The target is a gamma-glutamylcyclotransferase AIG2-like domain-containing protein from Pseudoalteromonas, or possibly one domain of it: MNKEVNQLFVYGSLAPGCANEHVLKPLAGDFETGWVKGKLYEQGWGAAMGYPGIELDAQGEWVQGFLFYSEQLTDYLHVLDGFEGLEYKREVCEVKKASGDMCIAYIYTLVKHA

The starting design is a minibinder of 79 residues: NLNPGDYYYVIYFNPPGQEDEPLGTFDELEEARKMLRHLLIAFEVPPEEIDRKIDEIIEDGEEVPLIRGNTLRVERRPR

The site is mostly helical. The target's His22, Val23 and Pro26 form one part, and its Asp75, Tyr76, His78, Val79, Asp81, Gly82, Phe83 and Glu84 form another, with Trp45, Gly85 and Leu86 in loops. Every structure and binding outcome described here is predicted by computation, and none has been measured.

At the start, the binder's strand residues Phe13 and Glu21 hydrogen-bond through their backbones to target His78, while its Phe13, Pro15 and Leu23 rest against that stretch of helix. The binder's first helix presents Met35, His38 and Phe43. Its Arg68 and Asn70 hydrogen-bond to the target backbone at Phe83 and Gly82, respectively. Each round mutates the working design, meaning the best so far, and is judged against it.

Round 1 makes L23Y, H38Y and D60P, and computed binding goes down sharply. In the working design, Leu23 on the second strand lies against target Tyr76, His78 and Val79, and His38 hydrogen-bonds to target Tyr76 and the backbone of target Val23. The mutant cannot be placed reliably. The tyrosines may be too bulky, and although binder Asp60 makes no lasting contact, a proline there could disrupt the second helix.

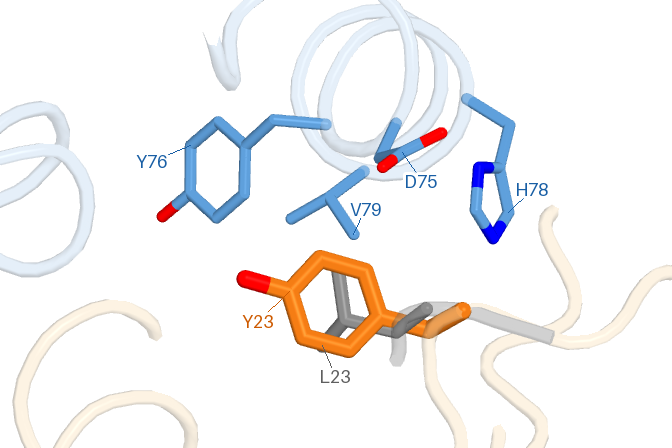
L23Y beside target Asp75, Tyr76, His78 and Val79, with the old side chain gray, the new one orange and target residues blue. Only one of the repeated predictions is pictured each time, with dashes for its possible hydrogen bonds; the discussion ignores those that don't recur across predictions.

Round 2 pairs L23N with R68W and underperforms badly in silico. Asparagine puts a polar amide where leucine offers a nonpolar surface, and tryptophan replaces the loop arginine that bonds to the backbone of target Phe83. Either could explain why no dependable binding arrangement emerges.

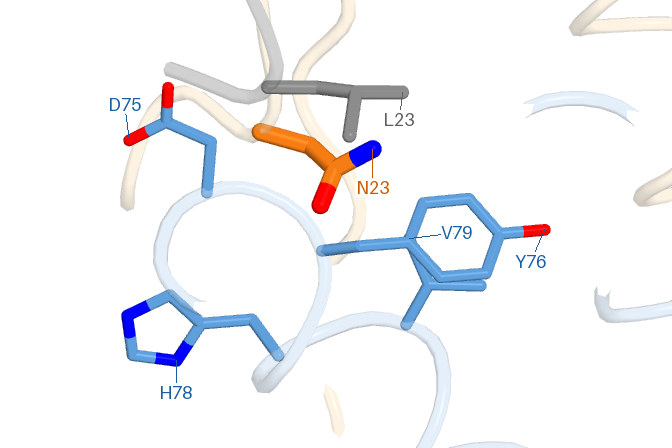
L23N with target Asp75, Tyr76, His78 and Val79.

In round 3, L23V, H38F and I41E leave computed binding about level, and the working design stays. The new valine still meets target Tyr76 and Val79 but not His78, and binder Phe13 loses its backbone hydrogen bond. Binder Phe38 keeps only the contact with target Pro26, while position 41 grazes target His22 before and after. The histidine's hydrogen bonds can apparently be spared here, though another mutation may be compensating.

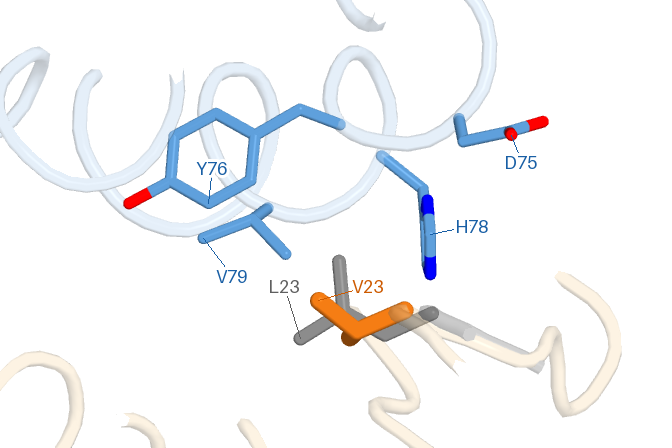
L23V near target Asp75, Tyr76, His78 and Val79.

Round 4, P15F with H38E, is predicted to impair binding severely. The binder's loop residue Pro15 normally sits against target His78 and Gly82, but this variant finds no reliable position. Phenylalanine may crowd or loosen the loop, and glutamate would bring a charge beside the target's nonpolar Val23 and Pro26.

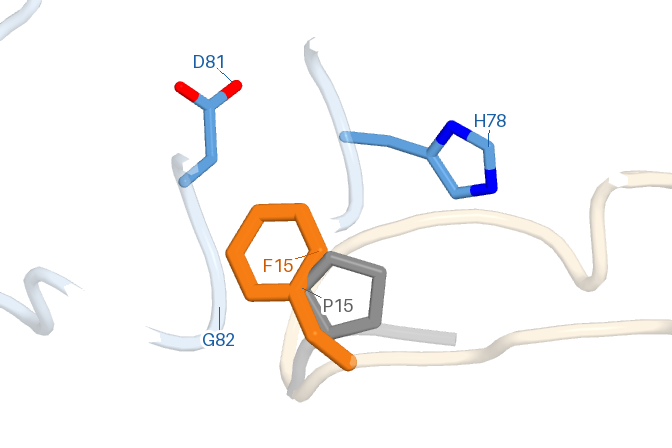
P15F with target His78, Asp81 and Gly82.

With F13M and R68M in round 5, computed binding goes far down. Binder Phe13, on the first strand, lays its ring against target His78 and Val79. Flexible methionine may imitate that flat surface poorly, and it lacks arginine's side-chain hydrogen-bond donors. The predicted complex is too uncertain to show new contacts.

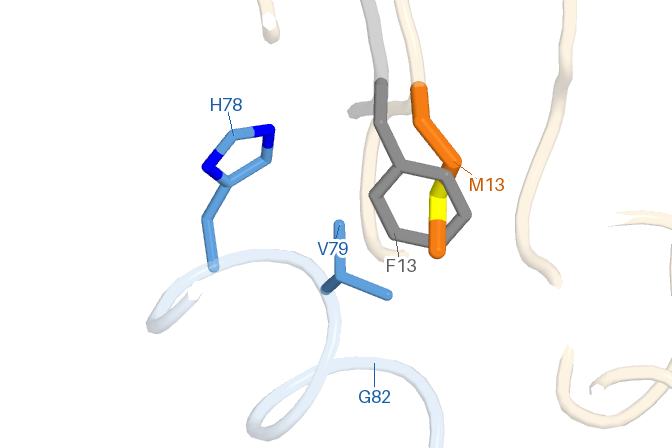
F13M beside target His78, Val79 and Gly82.

Round 6 combines F13I, L39S and R68E, and it underperforms heavily in silico. The binder gives up the ring at 13, reverses the charge at 68, and trades a helix leucine that just brushes target Tyr76 and Val79 for a small polar serine. No trustworthy placement results, and the three effects cannot be separated.

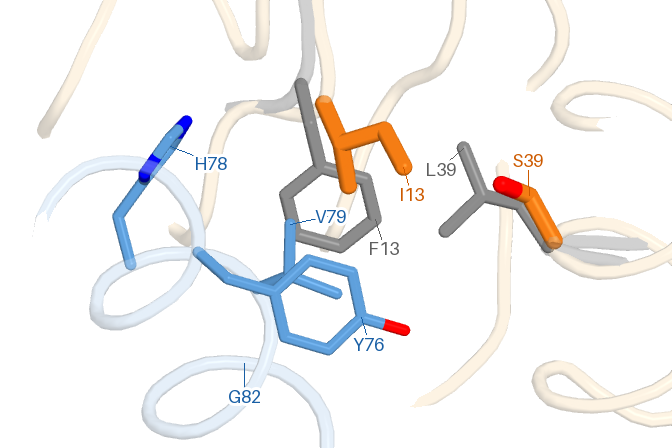
F13I and L39S, overlaid on the working design's pose, with target Tyr76, His78, Val79 and Gly82.

Round 7 introduces F43R and R68A, which are predicted to impair binding greatly. Binder Phe43 covers target Val79, Gly82 and Phe83, a nonpolar patch where a charge would probably be costly to bury. Alanine at 68 also removes the side chain that reaches the target backbone. The model settles on no clear complex.

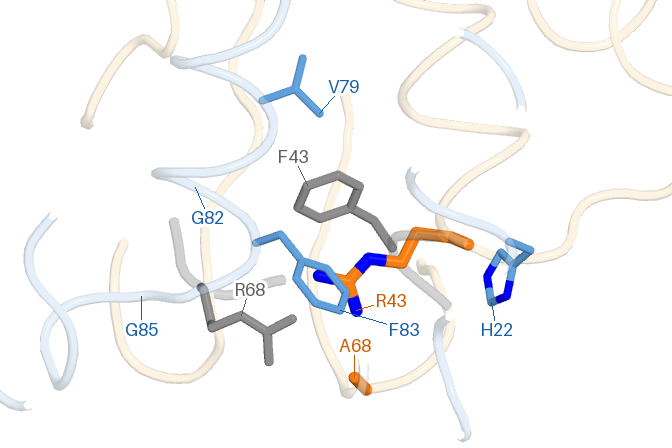
F43R and R68A with target His22, Val79, Gly82, Phe83 and Gly85.

In round 8, F13M comes with R68L, and computed binding goes down steeply. As in round 5, the ring against target His78 and Val79 is removed along with the arginine that bonds to target Phe83, and the placement becomes unreliable. Since both positions change each time, neither can be singled out.

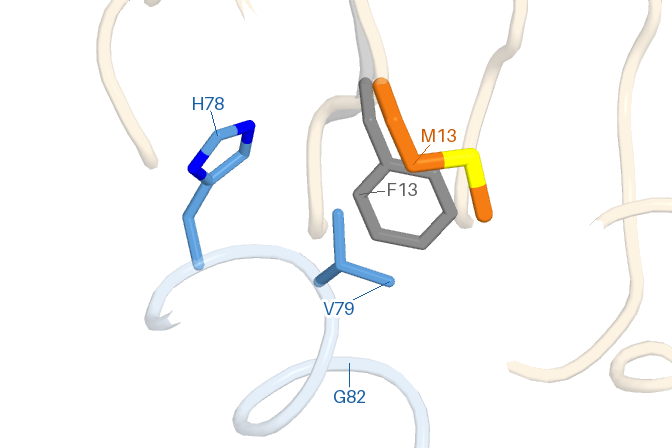
F13M near target His78, Val79 and Gly82.

Round 9 tries F13Y and A42H, and the pair underperforms by a wide margin in silico. Binder Ala42, on the first helix, only skims target His22, Val23 and Phe83, so histidine may be too large or polar for that gap. Tyrosine keeps the ring at 13 but adds a hydroxyl that could lack a partner. Without a credible complex, both ideas remain guesses.

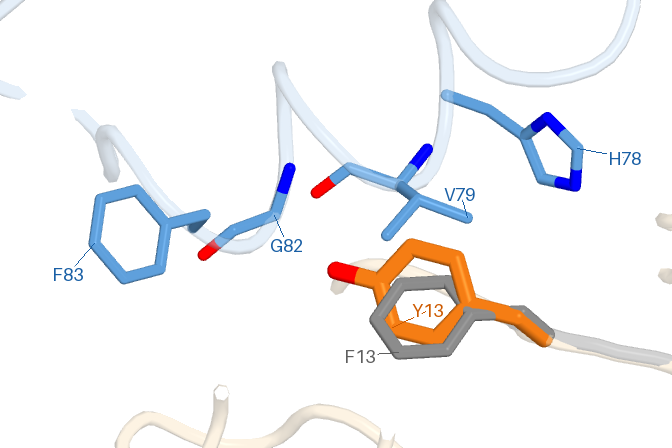
F13Y, overlaid on the working design's pose, with target His78, Val79, Gly82 and Phe83.

Round 10 brings L23V and F26W, which are predicted to improve binding. Both lie on the second strand. The binder's Val23 now touches only target Tyr76, and its Met35 and Leu39 gain contact with that same ring, perhaps because the shorter side chain lets the helix settle closer. Binder Phe13 loses its backbone hydrogen bond. Position 26 has no stable target contact before or after, so contacts cannot explain any contribution from tryptophan. Both mutations enter the working design.

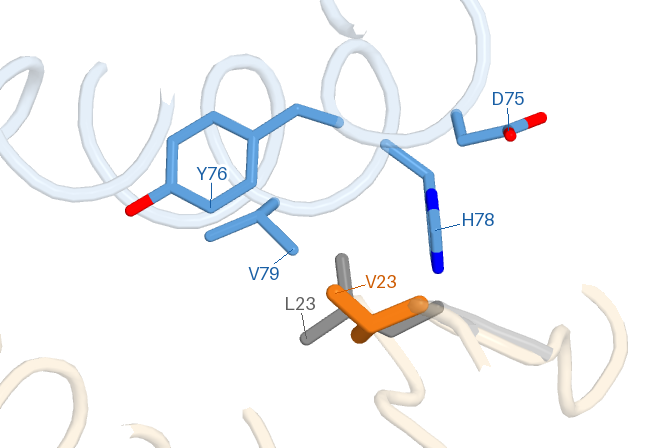
L23V beside target Asp75, Tyr76, His78 and Val79.

Round 11 adds E21K and A42I, and computed binding goes up. Binder Ile42 presses against target Val23, which alanine hardly reaches, suggesting that the gap suits a larger aliphatic group. Lysine at 21 keeps glutamate's backbone bond and packing with target His78, and its charge may suit a site with several acidic residues. Binder His38 re-engages target Val23 and binder Phe13 reaches target Gly82, while the binder's Met35 and Leu39 leave target Tyr76. Both mutations are carried forward.

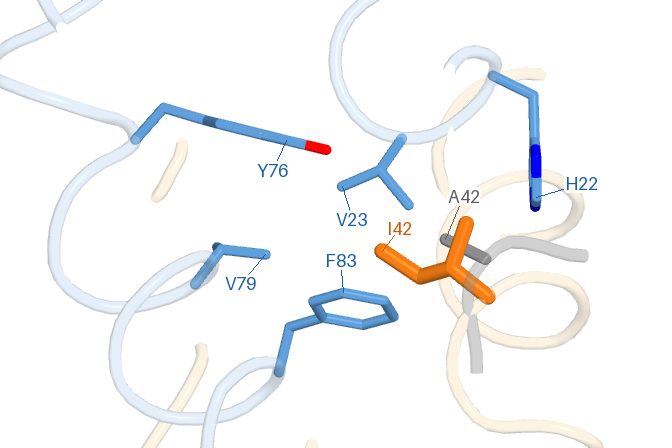
A42I among target His22, Val23, Tyr76, Val79 and Phe83.

Round 12, with L2I and P15V, underperforms in silico. Position 2 makes no consistent target contact. Valine at 15 adds target Gly82 to the His78 contact, and binder Met35 returns to target Tyr76, but the working design's hydrogen bond from Gln18 to target Asp81 disappears. Proline's rigidity may hold the loop in shape for that bond.

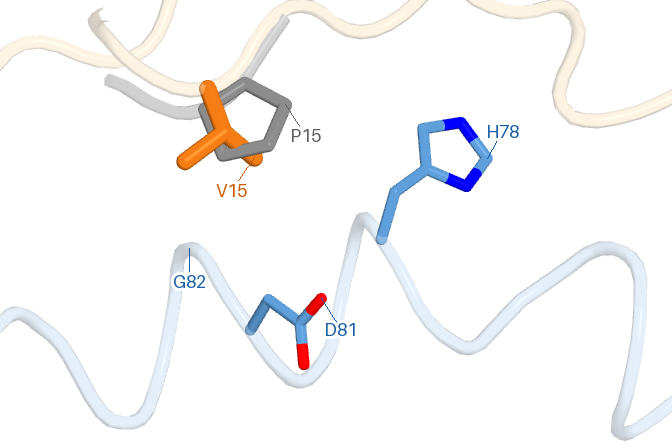
P15V with target His78, Asp81 and Gly82.

P15V and H38I, in round 13, are predicted to impair binding. The loop again gains contact with target Gly82 and loses the bond to target Asp81. Binder Ile38 scarcely reaches target Pro26, whereas histidine fits against target Val23 and Pro26 and supplies hydrogen bonds that a hydrocarbon side chain cannot.

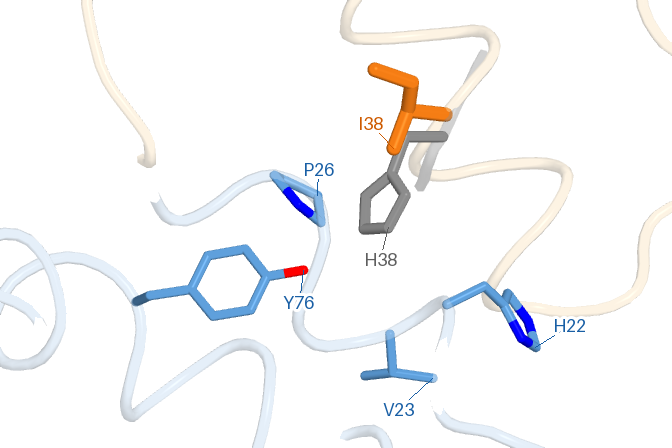
H38I near target His22, Val23, Pro26 and Tyr76.

Round 14 makes N1S, I42V and T71I, and it outperforms the working design in silico. Binder Val42 keeps target Val23 and adds target Phe83, and binder Pro22 gains a backbone hydrogen bond to target His78. Valine may fill the gap while allowing a closer approach than isoleucine. Positions 1 and 71, at the amino terminus and on the fourth strand, have no persistent target contact but could act indirectly. All three mutations are kept.

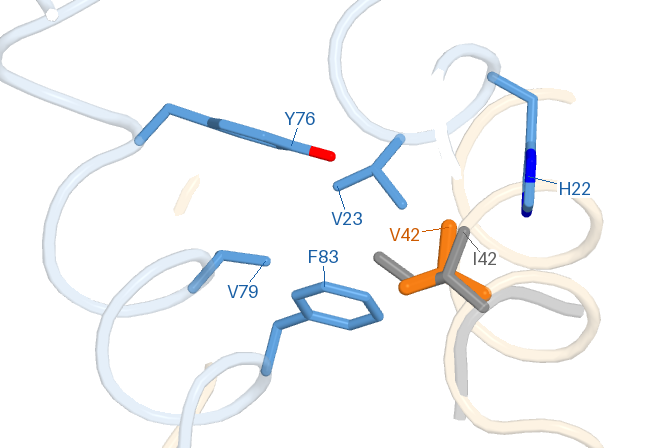
I42V among target His22, Val23, Tyr76, Val79 and Phe83.

In round 15, P16E and K21Q send computed binding down. Glutamate at 16 retains proline's contact with target Leu86 and adds a hydrogen bond to its backbone, and glutamine at 21 preserves the contacts with target His78. However, binder Gln18 lets go of target Asp81, and binder Arg68 leaves target Trp45, which it touches in the working design. A looser loop or a more negative charge may outweigh the new bond.

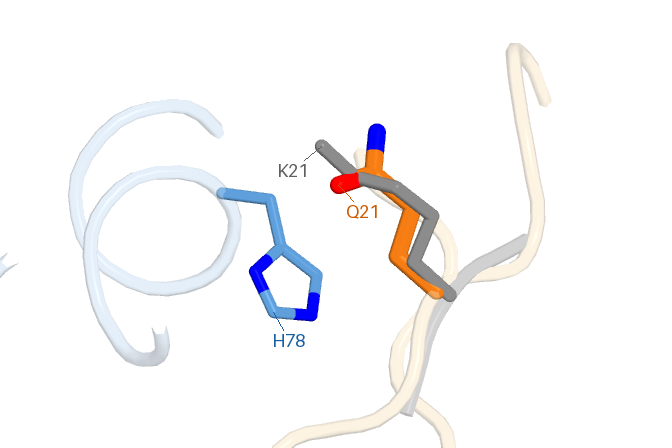
K21Q beside target His78.

Round 16 applies H38Q and R68L, and the variant underperforms drastically in silico. Binder Gln38 holds on to target Pro26 but, despite being polar, reproduces none of histidine's hydrogen bonds. Leucine at 68 merely grazes target Gly82 and Phe83, forfeiting arginine's hydrogen bond and its contact with target Trp45. Binder Phe13 also slips from target Gly82, and binder Pro22 loses its bond to target His78, suggesting a wider loosening.

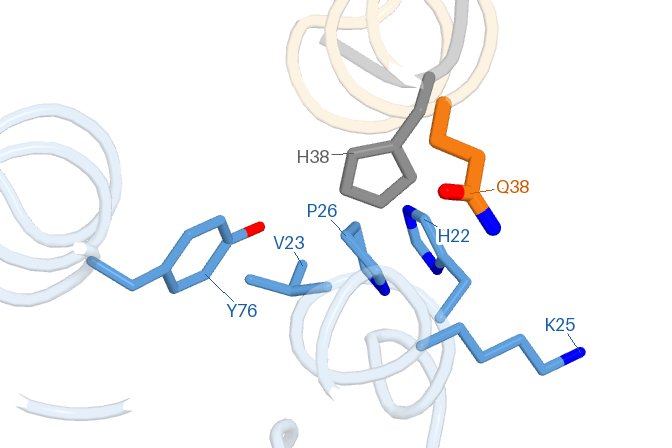
H38Q with target His22, Val23, Lys25, Pro26 and Tyr76.

Round 17 joins P15N to F43W, and computed binding goes down markedly. Asparagine swaps proline's packing against target His78 for a hydrogen bond to its backbone. Tryptophan covers the same target Val79, Gly82 and Phe83 as phenylalanine. Binder Val23 picks up target Tyr76, but the binder's Gln18 and Pro22 lose their hydrogen bonds and its Phe13 loses target Gly82. The larger ring may wedge the partners apart, or the loop may shift without proline.

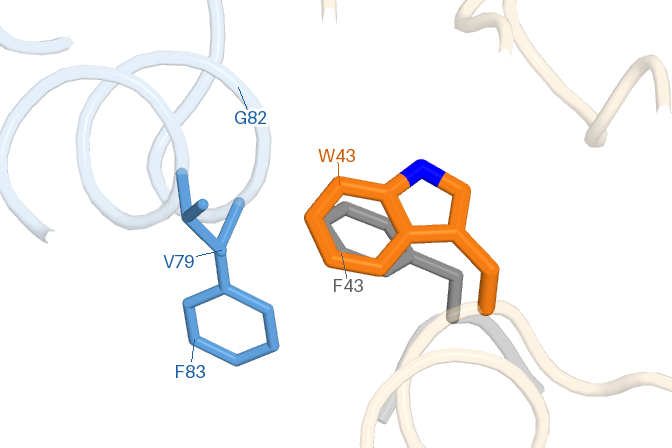
F43W against target Val79, Gly82 and Phe83.

The best design overall comes from round 14 and differs from the start by N1S, E21K, L23V, F26W, A42V and T71I. It far outperforms the starting design in silico, and its interface is predicted with confidence.

Its sequence is: SLNPGDYYYVIYFNPPGQEDKPVGTWDELEEARKMLRHLLIVFEVPPEEIDRKIDEIIEDGEEVPLIRGNILRVERRPR

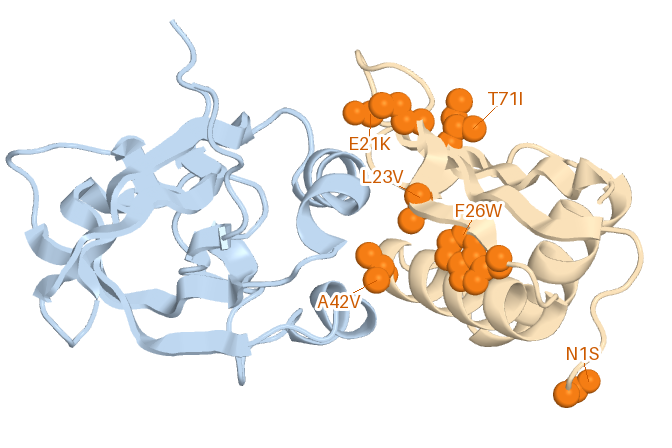
The whole final complex, with the target pale blue, the binder pale orange and side chains that differ from the start as orange spheres.

The predictions favor a binder that covers the target helix from His78 to Phe83 with closely fitting nonpolar groups and surrounds them with hydrogen bonds. Because mutations always come in groups, the preference at each position is an inference. On the binder, the favored core is phenylalanine at 13 and 43 with a compact branched residue at 42, where valine touches both target Val23 and Phe83. Binder prolines at 15 and 16 appear to position Gln18 for target Asp81, and the binder backbone at 21 and 22 bonds to target His78, with lysine at 21 and valine at 23 in the best combination.

Around that core, the predictions favor binder His38 bridging target Val23 and Tyr76, binder Met35 against target Pro26, and binder Arg68 and Asn70 bonding to the target backbone. Phenylalanine at 38 is tolerated in one combination, whereas every variant lacking Arg68 fares far worse in silico. The predictions argue against replacing the loop prolines or core phenylalanines, and against putting charged, polar or oversized groups where snug nonpolar ones sit. They also caution against buying a new contact at the cost of hydrogen bonds elsewhere in the binder's loop from 15 to 18.